The target was allene-oxide cyclase from Bryopsida.

Target sequence: MAARGASPGHVQELFVYEINERDRGSPVFLPFGGKKQPGTDAHVNSLGDLVPFSNKIYDGSLKTRLGITAGLCTLISHSDQKNGDRYEALYSFYFGDYGHISVQGPYITYEDSYLAITGGSGIFAGCYGQAKLHQIIFPFKLFYTFYLQGIKKLPEALCAPCVPPSPSVAPADEAKQCLPNHVAPNFTK

Starting minibinder sequence: MTKEEYYNDPEFKKEVKEIAEFLRSIGFEAEIDPNEPGVINAKGDFRNRPFKLVLEPGRQYIKFV

Predicted structure:
């Protein structure tokens, strides 16, 4: 019979900007892989490095501060050819009173990544699907498309028209200042 | 497209300027390198080291100094 939750073909898109504005002490880089350049003490990105992080998130219109990310990237491999890294990531997006979305999967610095949506709370309870991660300005400005399934229609407040991602787009000053009507209710600052 | 054509493209130069402006907006001292096309030199508290943000055909990366 019809599954509890949503039909398999129904997908809602949610757009989110993640921006490291450098006022949350993020990221913390833990060079636990221990690899050094031969003959020096200079760190080389390698399996075992850990990157706890928490950045600010804004809605797709860049007019509303939603909350934060929080989680961990574990460095898996470095690519000399791409001058970049592959991480395994486990983290959450917190949307104040709306709830949270959790994700797990690849965090790749040199190409788009698709992460699994592993669940959520609040209006996101029962969600599944995938999140597309796009690096606008690695590692400081990122853009997500959540392909959400298993939940009711998203509130219109989260569905304002998306500004297409580019290096020049920025949150509205009112959202950056967390002014009334430009924040998710009870957002995490 | 040759490397010279890529680095002299007005859209590429605009992108480099926009990225440098973003880095400044989040508190870095960021300057476009006058001699290395596609390179932005940045200073600030990021892994306790200055860095370069490098744009090349088909990729973008950070190199610590």
């Amino acid at each position: 019979m019809a599954a509890r939750g949503a039909s398999p073909g129904h997908v809602q898109e949610l757009f989110v900007y993640e921006i490291n504005e450098r006022d949350r002490g993020s990221p913390v880089f833990l060079p636990f892989g221990g690899k050094k350049q031969p003959g020096t003490d200079a760190h080389v990105n390698s399996l075992g490095d850990l990157v706890p992080f928490s950045n600010k998130i804004y809605d797709g219109s860049l007019k509303t501060r939603l909350g934060i990310t929080a989680g961990l990237c574990t460095l898996i491999s470095h690519s000399d050819q791409k001058n970049g890294d592959r991480y395994e990531a486990l983290y959450s997006f917190y949307f104040g009173d709306y709830g949270h979305i959790s994700v797990q999967g690849p965090y790749i610095t040199y190409e788009d990544s698709y992460l699994a949506i592993t669940g959520g709370s609040g209006i996101f309870a029962g969600c599944y699907g995938q999140a597309k991660l796009h690096q606008i300005i690695f590692p400081f400005k990122l853009f997500y498309t959540f392909y959400l399934q298993g939940i009711k229609k998203l509130p219109e407040a989260l569905c304002a028209p998306c500004v297409p991602p580019s290096p020049s787009v920025a949150p509205a000053d009112e959202a950056k200042q967390c002014l009334p009507n430009h924040v998710a209710p009870n957002f995490t600052k | 497209m040759t490397k010279e054509e890529y680095y002299n493209d007005p859209e590429f130069k605009k992108e480099v300027k926009e990225i440098a402006e973003f880095l400044r907006s989040i508190g870095f001292e960021a300057e476009i390198d006058p001699n290395e096309p596609g390179v932005i030199n940045a200073k600030g508290d990021f892994r306790n080291r200055p860095f370069k943000l490098v744009l090349e055909p088909g990729r973008q990366y950070i190199k610590f100094v």

All structures, and the effect of each swap on binding, were computed rather than measured.

Round 1 introduced p.Ile26Tyr in binder helix 2, where isoleucine lay against target Arg22 and Phe140 and made a backbone hydrogen bond to Arg22. The variant was predicted to lose considerable affinity. Tyrosine kept these contacts and bonded to the target Asn20 backbone, but binder Phe22, Phe51 and Gln60 lost interactions, suggesting that the larger ring disturbed the surrounding fit.

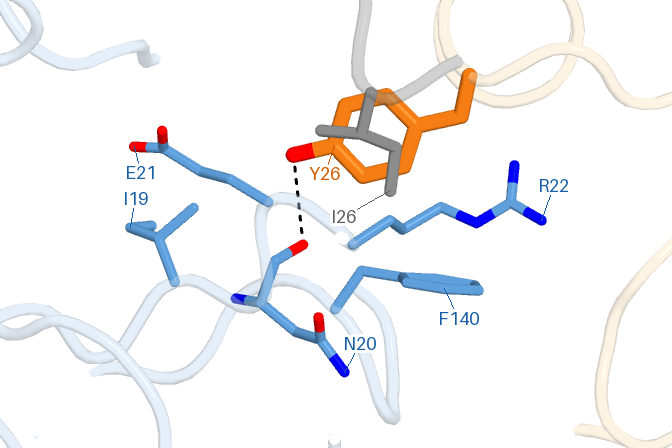
The p.Ile26Tyr swap, with the old side chain gray, the new one orange and target residues, including Asn20, Arg22 and Phe140, blue. Only one of the repeated predictions is pictured each time, with dashes for its possible hydrogen bonds; the text counts only contacts that most of the models share.

Round 2 tested p.Phe22Tyr in helix 2, where phenylalanine nestled among target Ile19, Ile137, Phe140 and Lys141. With this swap, modelled binding became much looser. Tyrosine lost target Ile19, and binder Gln60 lost its hydrogen bond to the target Phe138 backbone. The largely nonpolar site probably accommodated a hydroxyl poorly.

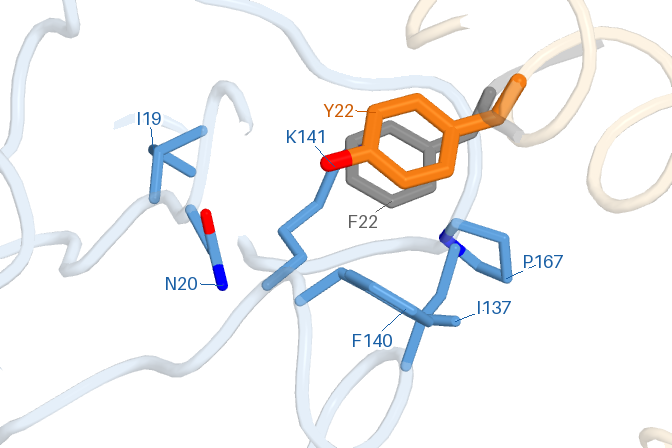
The p.Phe22Tyr swap among target Ile19, Ile137, Phe140 and Lys141.

In round 3, p.Glu18Asn replaced a helix 2 glutamate that touched target Ser168. This seemed to leave predicted affinity where it was. Asparagine also reached target Pro167, but that contact alone was apparently insufficient, and the starting design remained the parent.

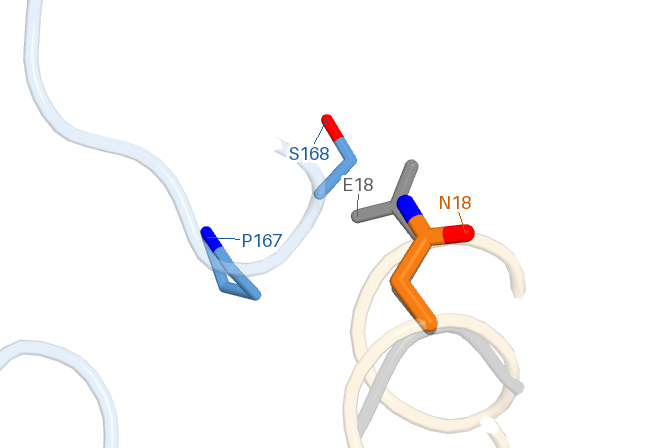
The p.Glu18Asn swap beside target Pro167 and Ser168.

Round 4 applied p.Glu18Asp to the same glutamate next to target Ser168. Computed affinity turned out higher, and the variant became the parent. Aspartate touched target Pro167 and Ser168, while binder Glu15 left Pro167. Since asparagine had reached the same residues, the gain probably required both a short side chain and a negative charge.

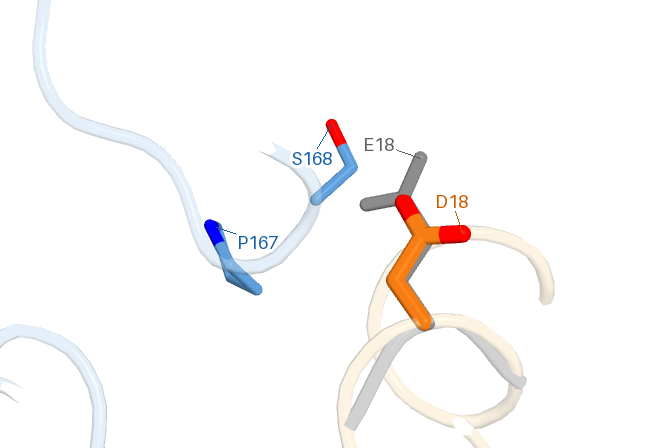
The p.Glu18Asp swap beside target Pro167 and Ser168.

Round 5 made p.Phe28His in a binder loop, where phenylalanine rested on target Arg22 and Phe140. Predicted affinity was greatly diminished versus the parent. Histidine only grazed these residues, and binder Ile26 lost its backbone bond to target Arg22, although binder Phe46 gained target Pro139. The smaller, more polar ring likely covered this patch poorly.

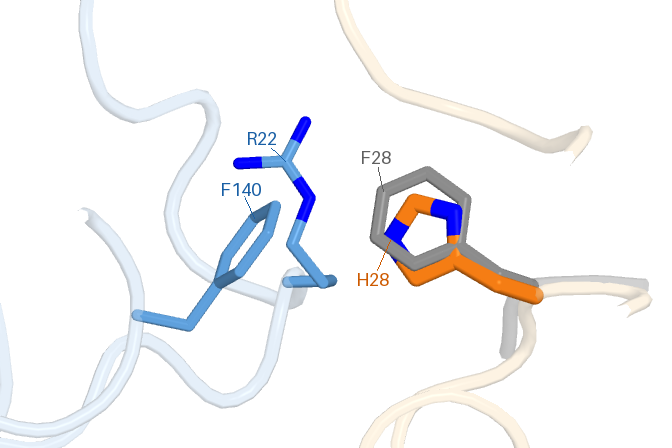
The p.Phe28His swap with target Arg22 and Phe140.

Round 6 combined p.Leu53Met in strand 3 with p.Arg59Tyr in strand 4. Leucine had only skimmed target Ile137 and Phe138, while arginine had hydrogen-bonded to the target Gln81 backbone. The variant was predicted to gain affinity and became the parent. Methionine settled against target Ile137 and Phe140, as binder Phe51 lost Phe140. Tyrosine bonded to the target Lys82 backbone and lay against Lys82 and Tyr110. Closer packing at either site could have explained the gain.

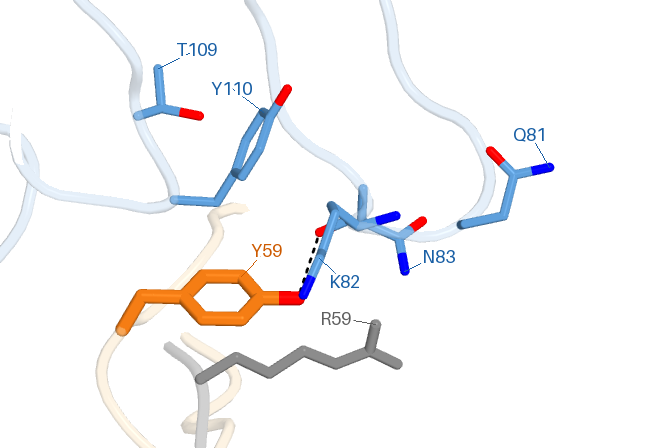
The p.Arg59Tyr swap near target Gln81, Lys82 and Tyr110.

Round 7 placed p.Ser25Asp at a helix 2 position with no lasting target contact. Once it was introduced, modelled binding held steady, and the parent was kept. Aspartate formed a salt bridge with target Lys176, whose benefit may have been offset by the cost of shedding water from both charges.

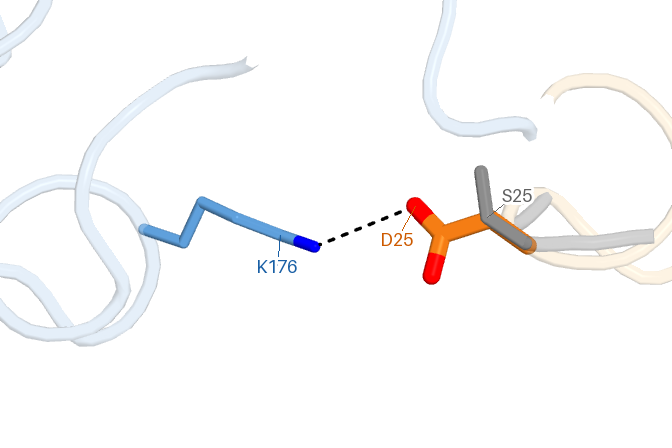
The p.Ser25Asp swap with target Lys176.

In round 8, p.Lys17Glu reversed the charge of a helix 2 residue that did not consistently touch the target. Predicted affinity appeared to stay level, and the swap was dropped. Glutamate likewise found no stable partner, so charge here probably mattered little, although binder Phe51 regained target Phe140.

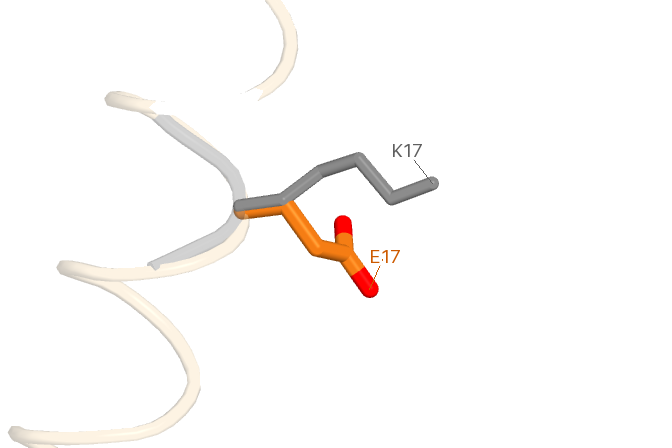
The p.Lys17Glu swap, with no target residue near enough to draw.

Round 9 tested p.Gln60Trp in strand 4, where glutamine hydrogen-bonded to the backbones of target Ile136 and Phe138 and touched Ile137. Computed affinity came out far lower. Tryptophan spread along target Gln135 to Phe138 without either bond. Binder Phe46 and Phe51 gained contacts, but Met53 and Tyr59 lost some. The bulky ring probably could not compensate for the missing hydrogen bonds and unsettled neighbors.

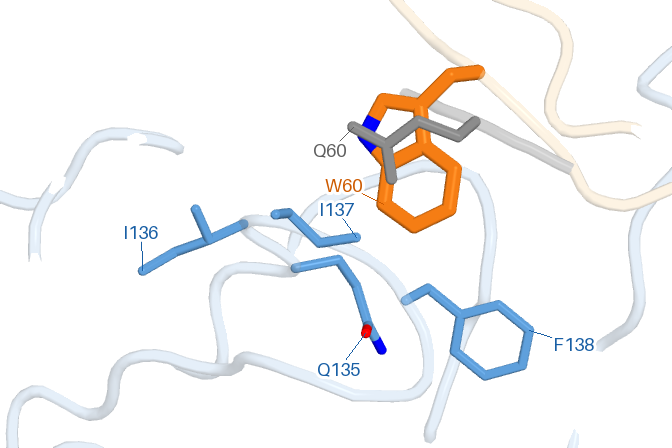
The p.Gln60Trp swap along target Gln135, Ile136, Ile137 and Phe138.

Round 10 introduced p.Asp9Ser in a binder loop, where aspartate had no persistent target contact. Predicted affinity improved over the parent, and the swap was carried forward. Serine had no persistent contact either, so the interface contacts did not explain the gain.

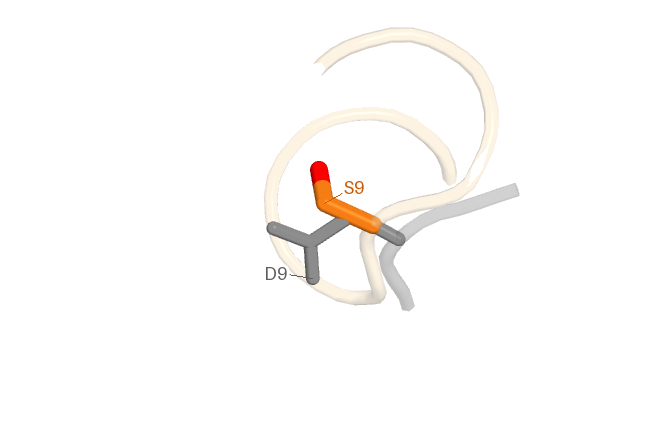
The p.Asp9Ser swap, with no target residue near enough to draw.

Round 11 made the reversion p.Tyr59Arg, removing the ring that lay against target Lys82 and Tyr110 and bonded to the Lys82 backbone. The variant was expected to lose affinity. Arginine bonded to the target Gln81 backbone but brought its positive charge near Lys82, and binder Met53 lost target Phe140. Repulsion and lost packing were plausible causes, suggesting that tyrosine had contributed in round 6.

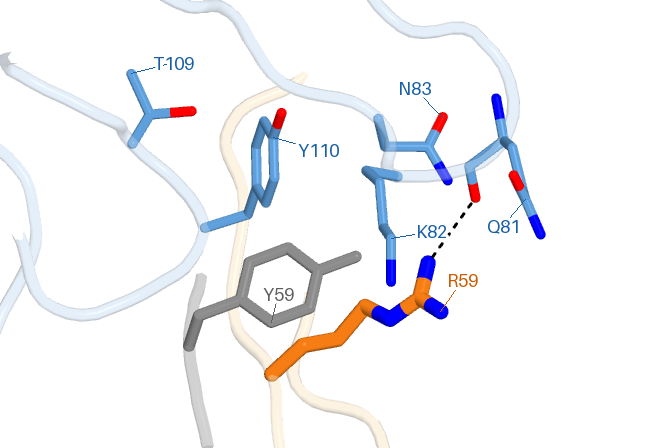
The p.Tyr59Arg swap near target Gln81, Lys82 and Tyr110.

Round 12 paired p.Ile26Thr in helix 2 with p.Arg47Trp in a loop. Isoleucine had touched target Arg22 and Phe140, and arginine had touched target Phe29. Together, the swaps gave much looser modelled binding. Threonine kept the packing and backbone bond with target Arg22 but lost Phe140, tryptophan covered target Pro27 and Phe29, and binder Phe22 lost target Ile19. Reduced nonpolar contact at position 26 may have been responsible, but neither swap was tested alone.

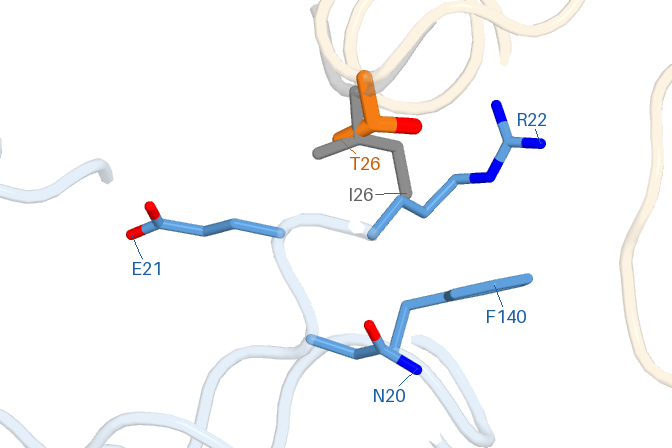
The p.Ile26Thr swap near target Arg22 and Phe140.

In round 13, p.Tyr59Glu replaced the strand 4 tyrosine that engaged target Lys82 and Tyr110. This seemed to leave predicted affinity lower. Glutamate merely brushed target Gln81 and Asn83, while binder Met53 and Gln60 lost packing. With both charges disfavored, the position probably depended more on tyrosine's ring and hydrogen bond than on electrostatics.

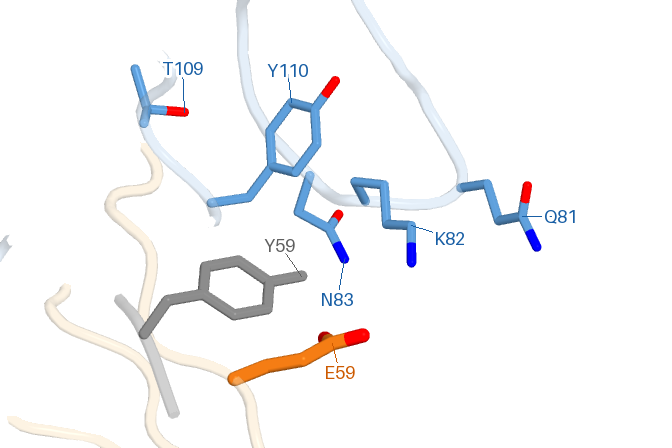
The p.Tyr59Glu swap near target Gln81, Lys82, Asn83 and Tyr110.

Round 14 tested p.Tyr61Leu in strand 4, where tyrosine leaned on target Asn83. Computed affinity turned out lower. Leucine still touched Asn83, so the contacts offered no clear explanation, though a flat ring may have suited the amide better.

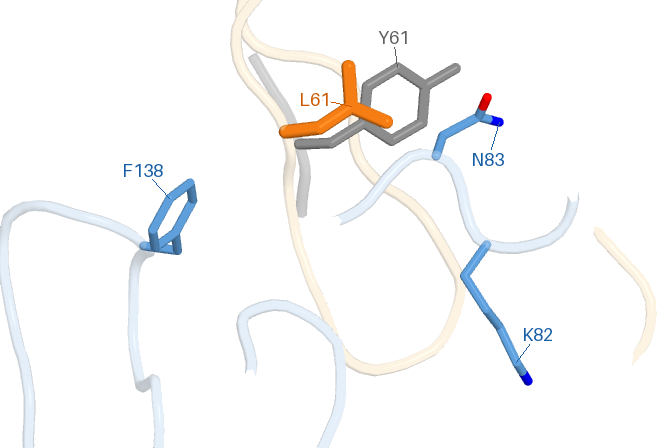
The p.Tyr61Leu swap with target Lys82, Asn83 and Phe138.

Round 15 repeated p.Phe22Tyr on the updated parent, whose phenylalanine still met target Ile19, Ile137, Phe140 and Lys141. Predicted affinity was diminished, though less sharply than in round 2. Tyrosine again lost target Ile19, consistent with a preference for a wholly nonpolar ring.

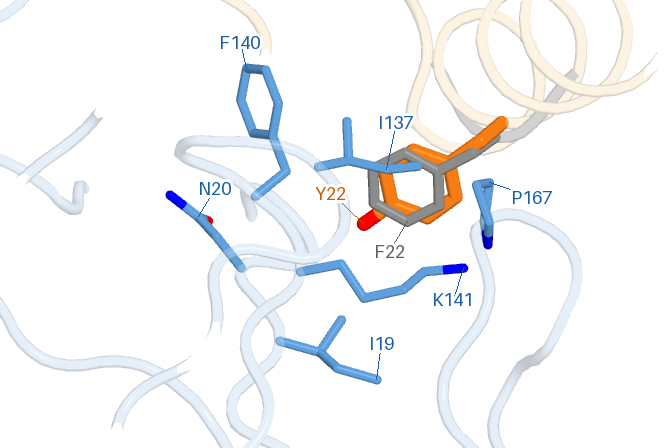
The p.Phe22Tyr swap among target Ile19, Ile137, Phe140 and Lys141.

Round 16 combined the loop swaps p.Phe28Tyr and p.Arg47Gln. Phenylalanine had rested on target Arg22 and Phe140, and arginine on target Phe29. The variant was predicted to keep the parent's affinity and was not adopted. Both new residues preserved these contacts, tyrosine added a hydrogen bond to target Arg22, and binder Phe46 gained target Pro139. A six-membered ring at position 28 probably maintained the packing that histidine had lost, although the two swaps could have offset each other.

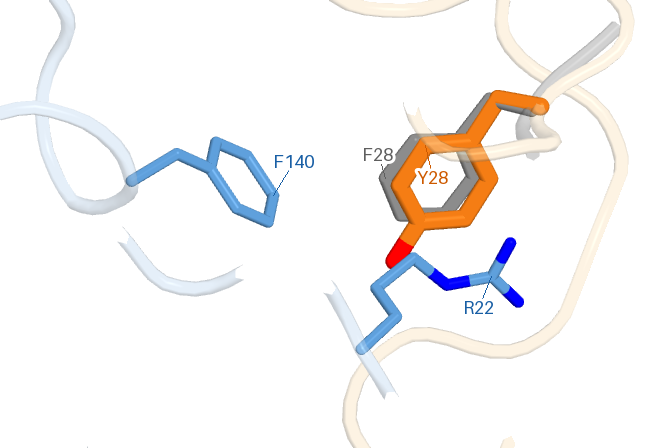
The p.Phe28Tyr swap with target Arg22 and Phe140.

The best design emerged from round 10 and carried p.Asp9Ser, p.Glu18Asp, p.Leu53Met and p.Arg59Tyr. It was predicted to bind far better than the starting design, with a confidently modelled interface.

Final sequence: MTKEEYYNSPEFKKEVKDIAEFLRSIGFEAEIDPNEPGVINAKGDFRNRPFKMVLEPGYQYIKFV

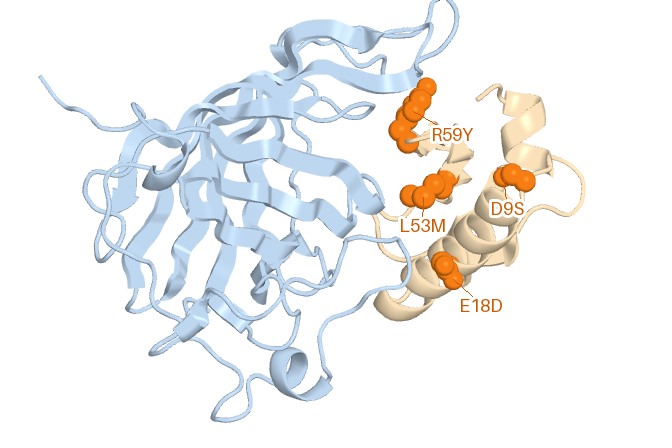
The final complex, with the target pale blue, the binder pale orange and side chains differing from the start as orange spheres.

Overall, the predictions favored a nonpolar binder surface around target Ile137 and Phe140, supplied by binder Ile19, Phe22, Leu23, Ile26, Phe28, Phe46, Phe51 and Met53. Within it, they preferred phenylalanine at 22, a medium-sized aliphatic side chain at 26 and a six-membered aromatic ring at 28; methionine at 53 was never assessed alone. Around this core, they favored a short acidic residue at 18 beside target Pro167 and Ser168, tyrosine at 59 against target Lys82 and Tyr110, glutamine at 60 to bond with the target backbone, and tyrosine at 61 on target Asn83. Serine at 9 helped without a steady contact. They disfavored a hydroxyl on the ring at 22, bulky aromatics at 26 or 60, histidine at 28, either charge at 59 and leucine at 61, and they did not reward new contacts made at the expense of this network.